# Designing a minibinder for MutT

The target is the DNA mismatch repair protein MutT from Gammaproteobacteria.

Target sequence: MKPRACALILNESQQILLIHRIKNDREYWVFPGGGIEAGETAEQAVIREVKEETSLIAKSVALVFEQFNADRKESYFSVDIASGKVELGNGPEKLKQSRSNFYAPQWVDVAKLKAINLQPEAAAEKLQKLLPQGGLKVTKI

Starting minibinder: SREELRRLYREMLEEMKRDLRAVLEENREHGPDDDDPTPTEEELLKQFLPGFIRKYAERFAPVFAALSFEELMAIVRRLAAEIKREQ

The two are predicted to dock like this:
């Protein structure tokens, strides 16, 4: 299976940018990201996925942690944003957008992360432990 | 009334089991989306319940008002176990 590259985007208001998902009868939140395509590095993939899913243009990325989700490797990057306004981009997600397959980028207060269904739970737990340590770049948008 | 609440509860259980079965079968038959992580079974159930509540918000409002989220999750887990035993 393709490995995934995922973005940790923290702003000055202490909010993390997530993707609100509805898929058929399921509702959850995930980090921006997706599969690394042939010929891409993980860094290139996370930059592309951030643009596709949030319309934001990344300035820099830095690896923070890796893990496995089932048999699929995931790399999580701290992302600093150069420009853009948060909205669903012109990627495949926009073409799939419907009431039964919904994507919405959404700033979520870090204080509320435990109250939402953020998945994978293992990655959410790592983020929660990392935030007090100041391990993420704070982007100014 | 108590009788109406009991009837709505039973109807909710029927709809919940039907919808949950479809979600569990779809997850088994299809691999993960390239963009989405693969959920554990517990994660999948946690994804299911909020969507179910939203889908049936009007029809089963009295039942959802009478039960906490954790009580509804316990019901979802029990139904999931029943579905697995039938297979």
């Amino acid at each position: 299976m393709k490995p995934r590259a995922c973005a940790l985007i923290l702003n000055e208001s202490q909010q993390i940018l997530l993707i609100h998902r509805i898929k058929n009868d399921r509702e959850y939140w995930v980090f921006p990201g997706g599969g690394i395509e042939a010929g891409e590095t993980a860094e290139q993939a996370v930059i592309r996925e951030v643009k596709e899913e949030t319309s934001l243009i990344a300035k820099s990325v830095a690896l923070v942690f890796e893990q496995f989700n089932a048999d699929r490797k995931e790399s999580y990057f701290s992302v600093d944003i150069a420009s853009g306004k948060v909205e669903l981009g012109n990627g495949p997600e926009k073409l799939k957008q419907s009431r039964s397959n919904f994507y919405a980028p959404q700033w979520v207060d870090v204080a509320k992360l435990k109250a939402i269904n953020l998945q994978p739970e293992a990655a959410a737990e790592k983020l929660q432990k990392l935030l007090p340590q100041g391990g993420l770049k704070v982007t100014k948008i | 009334s108590r009788e109406e609440l009991r009837r709505l509860y039973r109807e909710m259980l029927e709809e919940m089991k039907r919808d949950l079965r479809a979600v569990l079968e779809e997850n088994r038959e299809h691999g993960p989306d390239d963009d989405d992580p693969t959920p554990t079974e517990e994660e999948l159930l946690k994804q299911f319940l909020p969507g179910f509540i939203r889908k049936y918000a009007e029809r089963f409002a009295p039942v959802f008002a009478a039960l906490s989220f954790e009580e509804l999750m316990a019901i979802v887990r029990r139904l999931a176990a029943e579905i697995k035993r039938e297979q």

All structures and binding changes here are computed predictions, not measurements.

## Trial 1: R54F

Arg54, in the binder's second helix, lies against target Glu27 and forms a salt bridge with it. Is the R54F variant predicted to bind more weakly than the starting design, or more strongly?

More weakly, most likely. Phe54 finds no lasting contact, and binder Val23, Lys46 and Lys55 also lose interactions. An uncharged ring probably cannot replace arginine's pairing with glutamate.

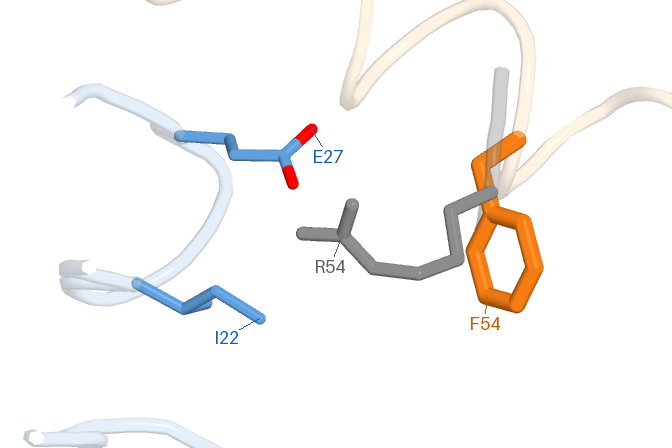
R54F with target Ile22 and Glu27 (old side chain gray, new one orange, target residues blue). Only one of the repeated predictions is pictured each time, with dashes for its possible hydrogen bonds; the text counts only contacts that most of the models share.

## Trial 2: E26Q and R54Y

Binder Glu26, in the first helix, hydrogen-bonds to target Asn24, while binder Arg54 pairs with target Glu27. If built, would the E26Q/R54Y variant be expected to outbind the incumbent, the best design so far?

Probably not; it would fall short. Gln26 keeps the hydrogen bond and rests against Asn24, but Tyr54 makes no steady contact. The missing salt bridge is again the likely cause, though the substitutions are not separated.

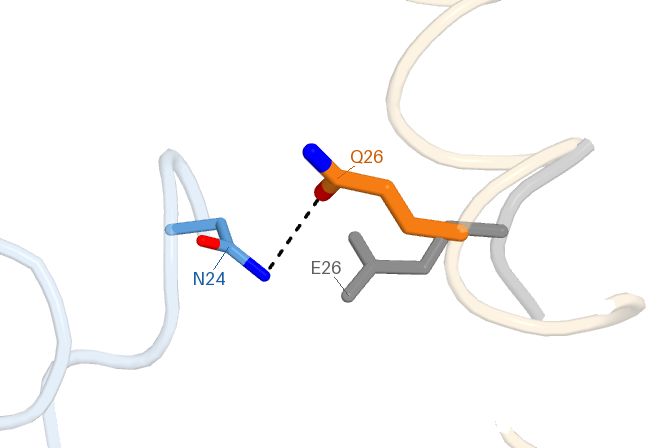
E26Q with target Asn24.

## Trial 3: P37E

Pro37, in the binder's loop, nestles against target Arg4, Val30 and Pro120. Does predicted binding rise after P37E?

No, it falls sharply, and the binder can no longer be placed reliably. Proline probably stiffens the loop and fits a partly nonpolar patch that suits a flexible, charged glutamate poorly.

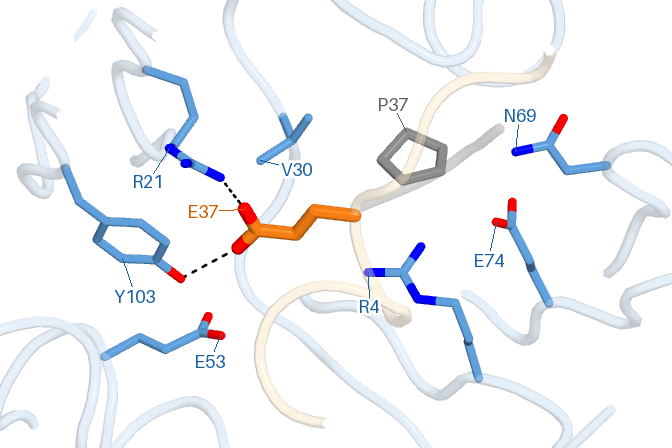
P37E with target residues including Arg4 and Val30.

## Trial 4: D34S

Binder loop residue Asp34 forms salt bridges with target Lys2 and Arg72, plus backbone hydrogen bonds with Gly35 and Arg72. Does D34S weaken the modelled interaction?

No, it is essentially unaffected. Ser34 retains only the backbone bond to Arg72, so the salt bridges seem dispensable. The incumbent stays.

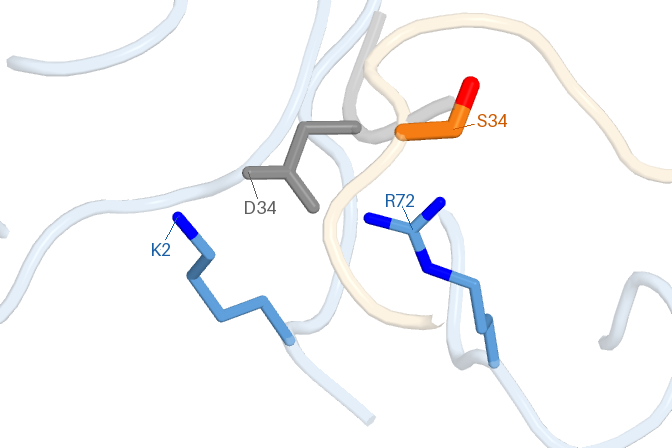
D34S with target Lys2 and Arg72.

## Trial 5: P39T and E43S

Binder Pro39, in the loop, grazes target Arg26. Binder Glu43, in the second helix, lies against target Gln119 and Glu121, hydrogen-bonding to the latter's backbone despite their like charges. What is the predicted outcome of P39T with E43S?

Greatly impaired binding, with no dependable docked arrangement. Serine may be too short to reach Glu43's partners, or the loop may need proline's rigidity; the blame cannot be assigned.

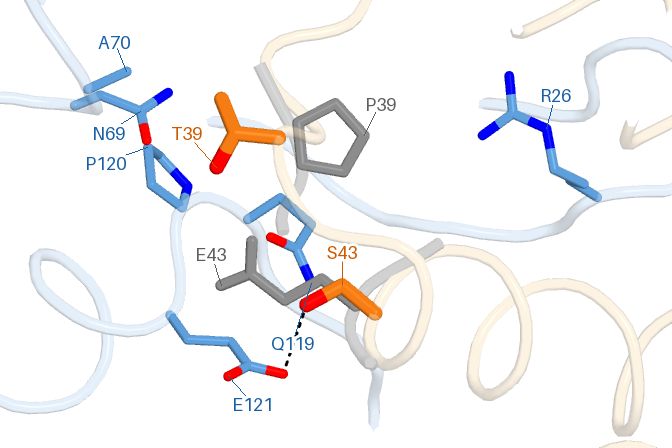
P39T and E43S with target residues including Arg26, Gln119 and Glu121.

## Trial 6: D36I

Binder loop residue Asp36 forms a salt bridge with target Arg21 and leans on Tyr28, to which it also hydrogen-bonds. Would the D36I variant be predicted to bind more weakly than the incumbent, or more strongly?

Far more weakly, most likely. The binder's position becomes uncertain. Isoleucine offers neither charge nor a side-chain hydrogen bond, which suggests this site wants a carboxylate.

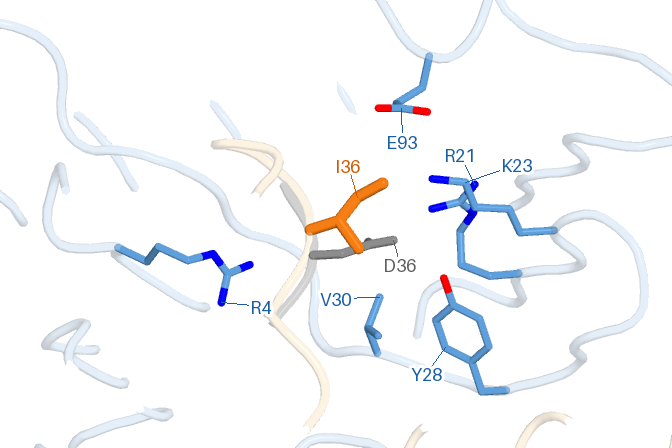
D36I with target residues including Arg21 and Tyr28.

## Trial 7: D34V

Binder Asp34 still pairs with target Lys2 and Arg72 and makes backbone bonds with Gly35 and Arg72. If built, would the D34V variant be expected to bind better than the incumbent?

Most likely, yes, and it becomes the incumbent. Val34 keeps only the backbone bond to Arg72, just as serine does, so contacts do not explain the gain. Its branched side chain may favor a useful loop shape.

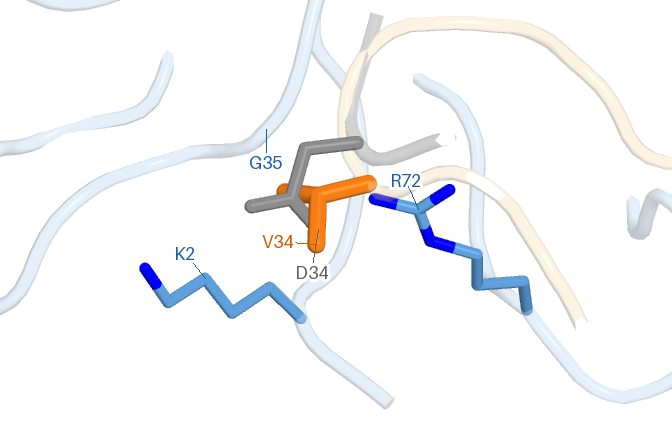
D34V with target Lys2, Gly35 and Arg72.

## Trial 8: Q47E

Gln47, in the binder's second helix, sits against target Arg26, Tyr28 and Gln119. It hydrogen-bonds to Arg26 and Gln119, and its backbone bonds to that of target Glu27. Does computed binding rise after Q47E?

No, it falls steeply, leaving no trustworthy pose. Glutamate has nearly the same shape, but its side chain cannot donate a hydrogen bond and may be costly to bury, even beside an arginine.

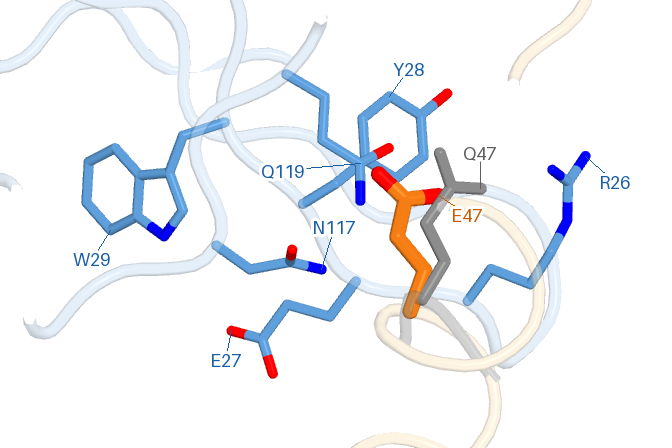
Q47E laid onto the earlier design's pose, with target residues including Arg26, Tyr28 and Gln119.

## Trial 9: N27F and D36E

Binder Asn27, in the first helix, has no persistent target contact. Binder Asp36 holds its salt bridge to target Arg21 and hydrogen bond to Tyr28. Does N27F with D36E weaken the predicted interaction?

No, it tightens, and both substitutions are carried forward. Glu36 preserves those bonds and adds close contact with Arg21 and Tyr28. Phe27 brushes target Arg26, while binder Pro32 leaves target Met1. The longer acid may fit better, but neither substitution is tested alone.

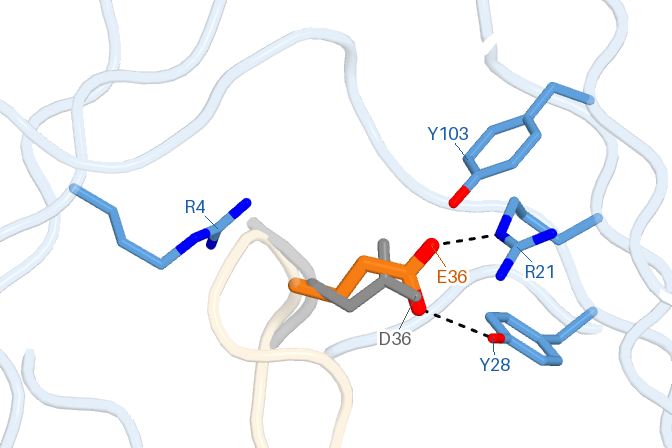
D36E with target Arg4, Arg21, Tyr28 and Tyr103.

## Trial 10: F27M

Binder Phe27 makes only glancing contact with target Arg26. What is the expected binding outcome of F27M?

Essentially unchanged binding. Met27 skims Arg26 just as lightly, suggesting that the aromatic ring is unnecessary. Phe27 stays.

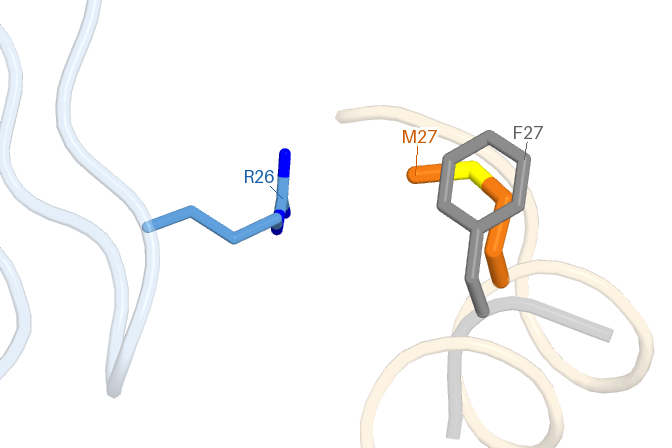
F27M with target Arg26.

## Trial 11: E26N

In the incumbent, binder Glu26 has no steady target partner. Would the E26N variant be predicted to bind more weakly, or more strongly?

Probably neither; roughly equal, so Glu26 remains. Asn26 just reaches target Asn24. Target Asp25 loses its salt bridge with binder Lys55 but also its like-charged neighbor, binder Asp19, and these changes may offset each other.

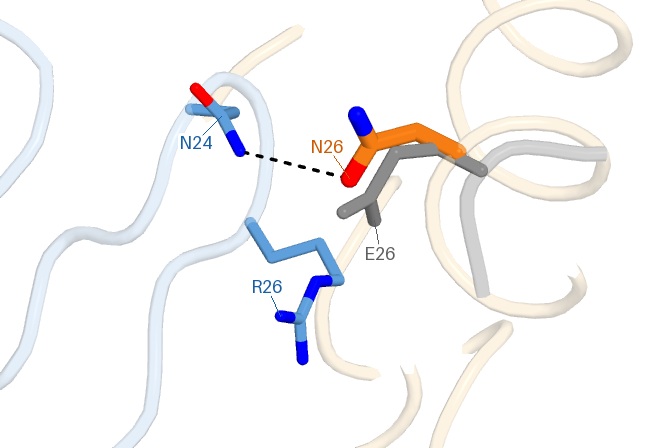
E26N with target Asn24 and Arg26.

## Trial 12: L44V and Q47W

In the binder's second helix, Leu44 rests on target Arg26, while Gln47 engages target Arg26, Glu27, Tyr28 and Gln119. If built, would the L44V/Q47W variant be expected to outbind the incumbent?

Probably not; it would fall far short. No convincing placement emerges. Bulky tryptophan probably disrupts glutamine's hydrogen-bond network, though the shorter valine may contribute.

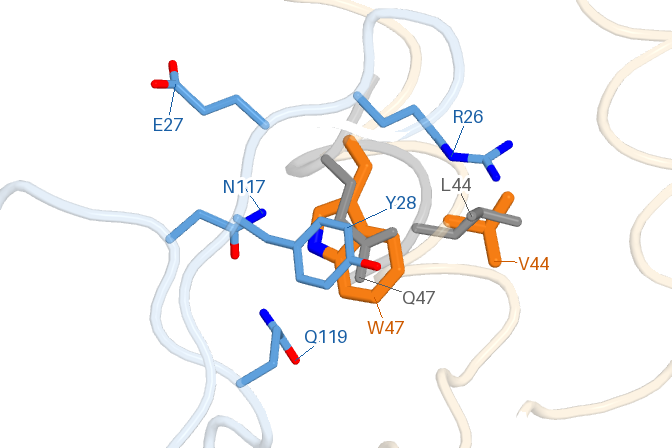
L44V and Q47W with target residues including Arg26, Tyr28 and Gln119.

## Trial 13: P50H

Pro50, in the binder's second helix, lightly touches target Glu27. Does predicted binding rise after P50H?

Yes, it rises, making this the incumbent. His50 settles against target Asn117, although binder Lys46 loses its backbone hydrogen bond to that residue. The new contact probably helps, and removing proline may also ease the helix.

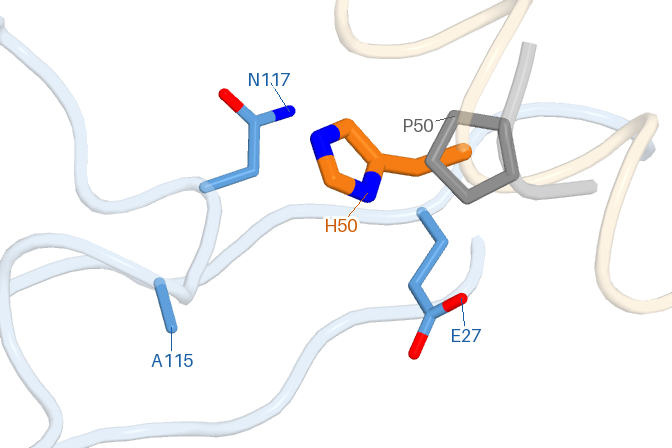
P50H with target Glu27, Ala115 and Asn117.

## Trial 14: L44V

Binder Leu44 still lies against target Arg26. Does L44V alone weaken the modelled interaction?

Yes, it does, and Leu44 stays. Val44 scarcely reaches Arg26, so leucine's length probably matters. The loop's contacts also shift: binder Glu36 and Thr38 gain interactions with target Arg72 and Ala70, respectively, while binder Asp33 and Asp35 lose hydrogen bonds to target Tyr103 and Arg4. The loss is milder than in trial 12, suggesting that Q47W adds harm there.

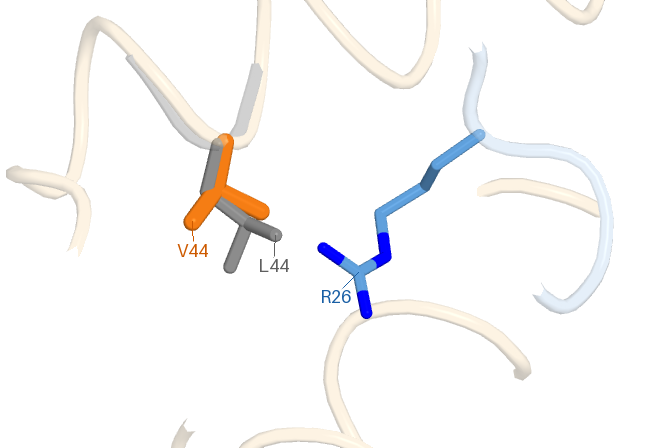
L44V with target Arg26.

## Trial 15: G51Q

Gly51, in the binder's second helix, skirts target Asp25, Arg26 and Glu27. What is the predicted outcome of G51Q?

About the same binding, so Gly51 remains. Gln51 presses against these residues, and binder Val23 and Glu26 gain contacts with target Asp25 and Asn24. However, binder Asp33 loses target Tyr103 and binder Arg54 loses target Ile22, perhaps cancelling the gains.

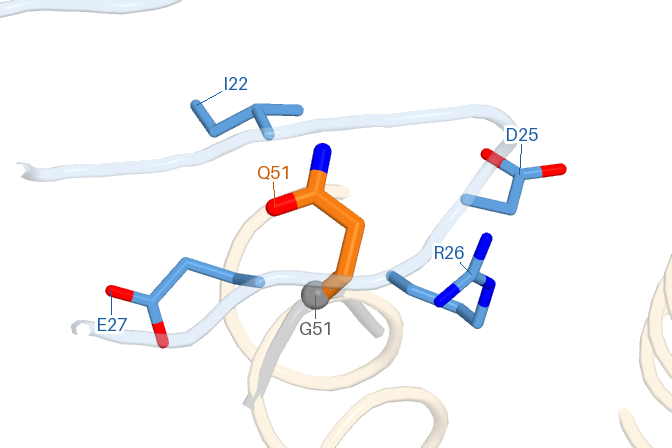
G51Q with target Ile22, Asp25, Arg26 and Glu27.

## Trial 16: V23E

Val23, in the binder's first helix, leans on target Arg26. Would the V23E variant be predicted to bind more weakly than the incumbent, or more strongly?

Probably neither, and Val23 stays. Glu23 keeps that contact, adding a salt bridge to Arg26 and a hydrogen bond to target Asp25's backbone. Repulsion from Asp25's side chain may cancel the benefit.

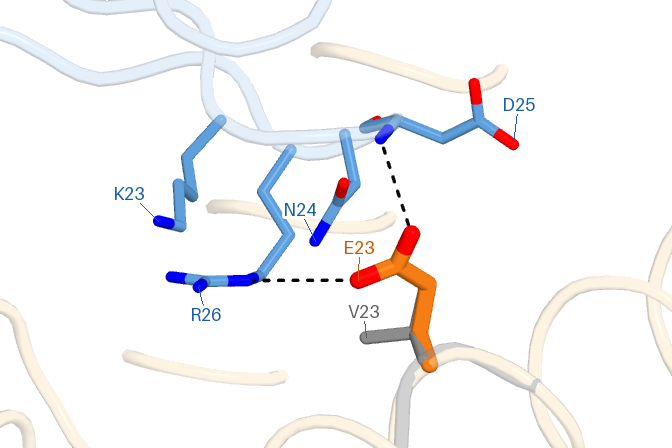
V23E with target residues including Asp25 and Arg26.

## What MutT wants from a binder

The best design, from trial 13, carries N27F, D34V, D36E and P50H. It has a confidently modelled interface and is predicted to bind far better than the start.

Final sequence: SREELRRLYREMLEEMKRDLRAVLEEFREHGPDVDEPTPTEEELLKQFLHGFIRKYAERFAPVFAALSFEELMAIVRRLAAEIKREQ

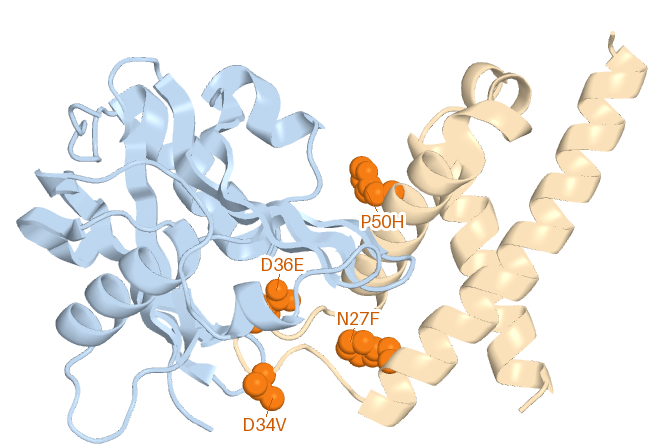
The final complex, with the target pale blue, the binder pale orange and side chains that differ from the start as orange spheres.

In the binder's loop, the predictions favor an acid at 36 facing target Arg21 and Tyr28, proline at 37 against target Arg4, Val30 and Pro120, and valine at 34. In the second helix, they favor leucine at 44 on target Arg26, glutamine at 47 bonding to target Arg26 and Gln119, histidine at 50 beside target Asn117, and arginine at 54 paired with target Glu27. Binder Pro39 and Glu43 are worth keeping, though tested only together.

Binder positions 23, 26, 27 and 51 appear more tolerant, and extra contacts there need not improve predicted binding. The predictions argue against isoleucine at 36, glutamate at 37, valine at 44, glutamate and probably tryptophan at 47, and aromatic rings at 54.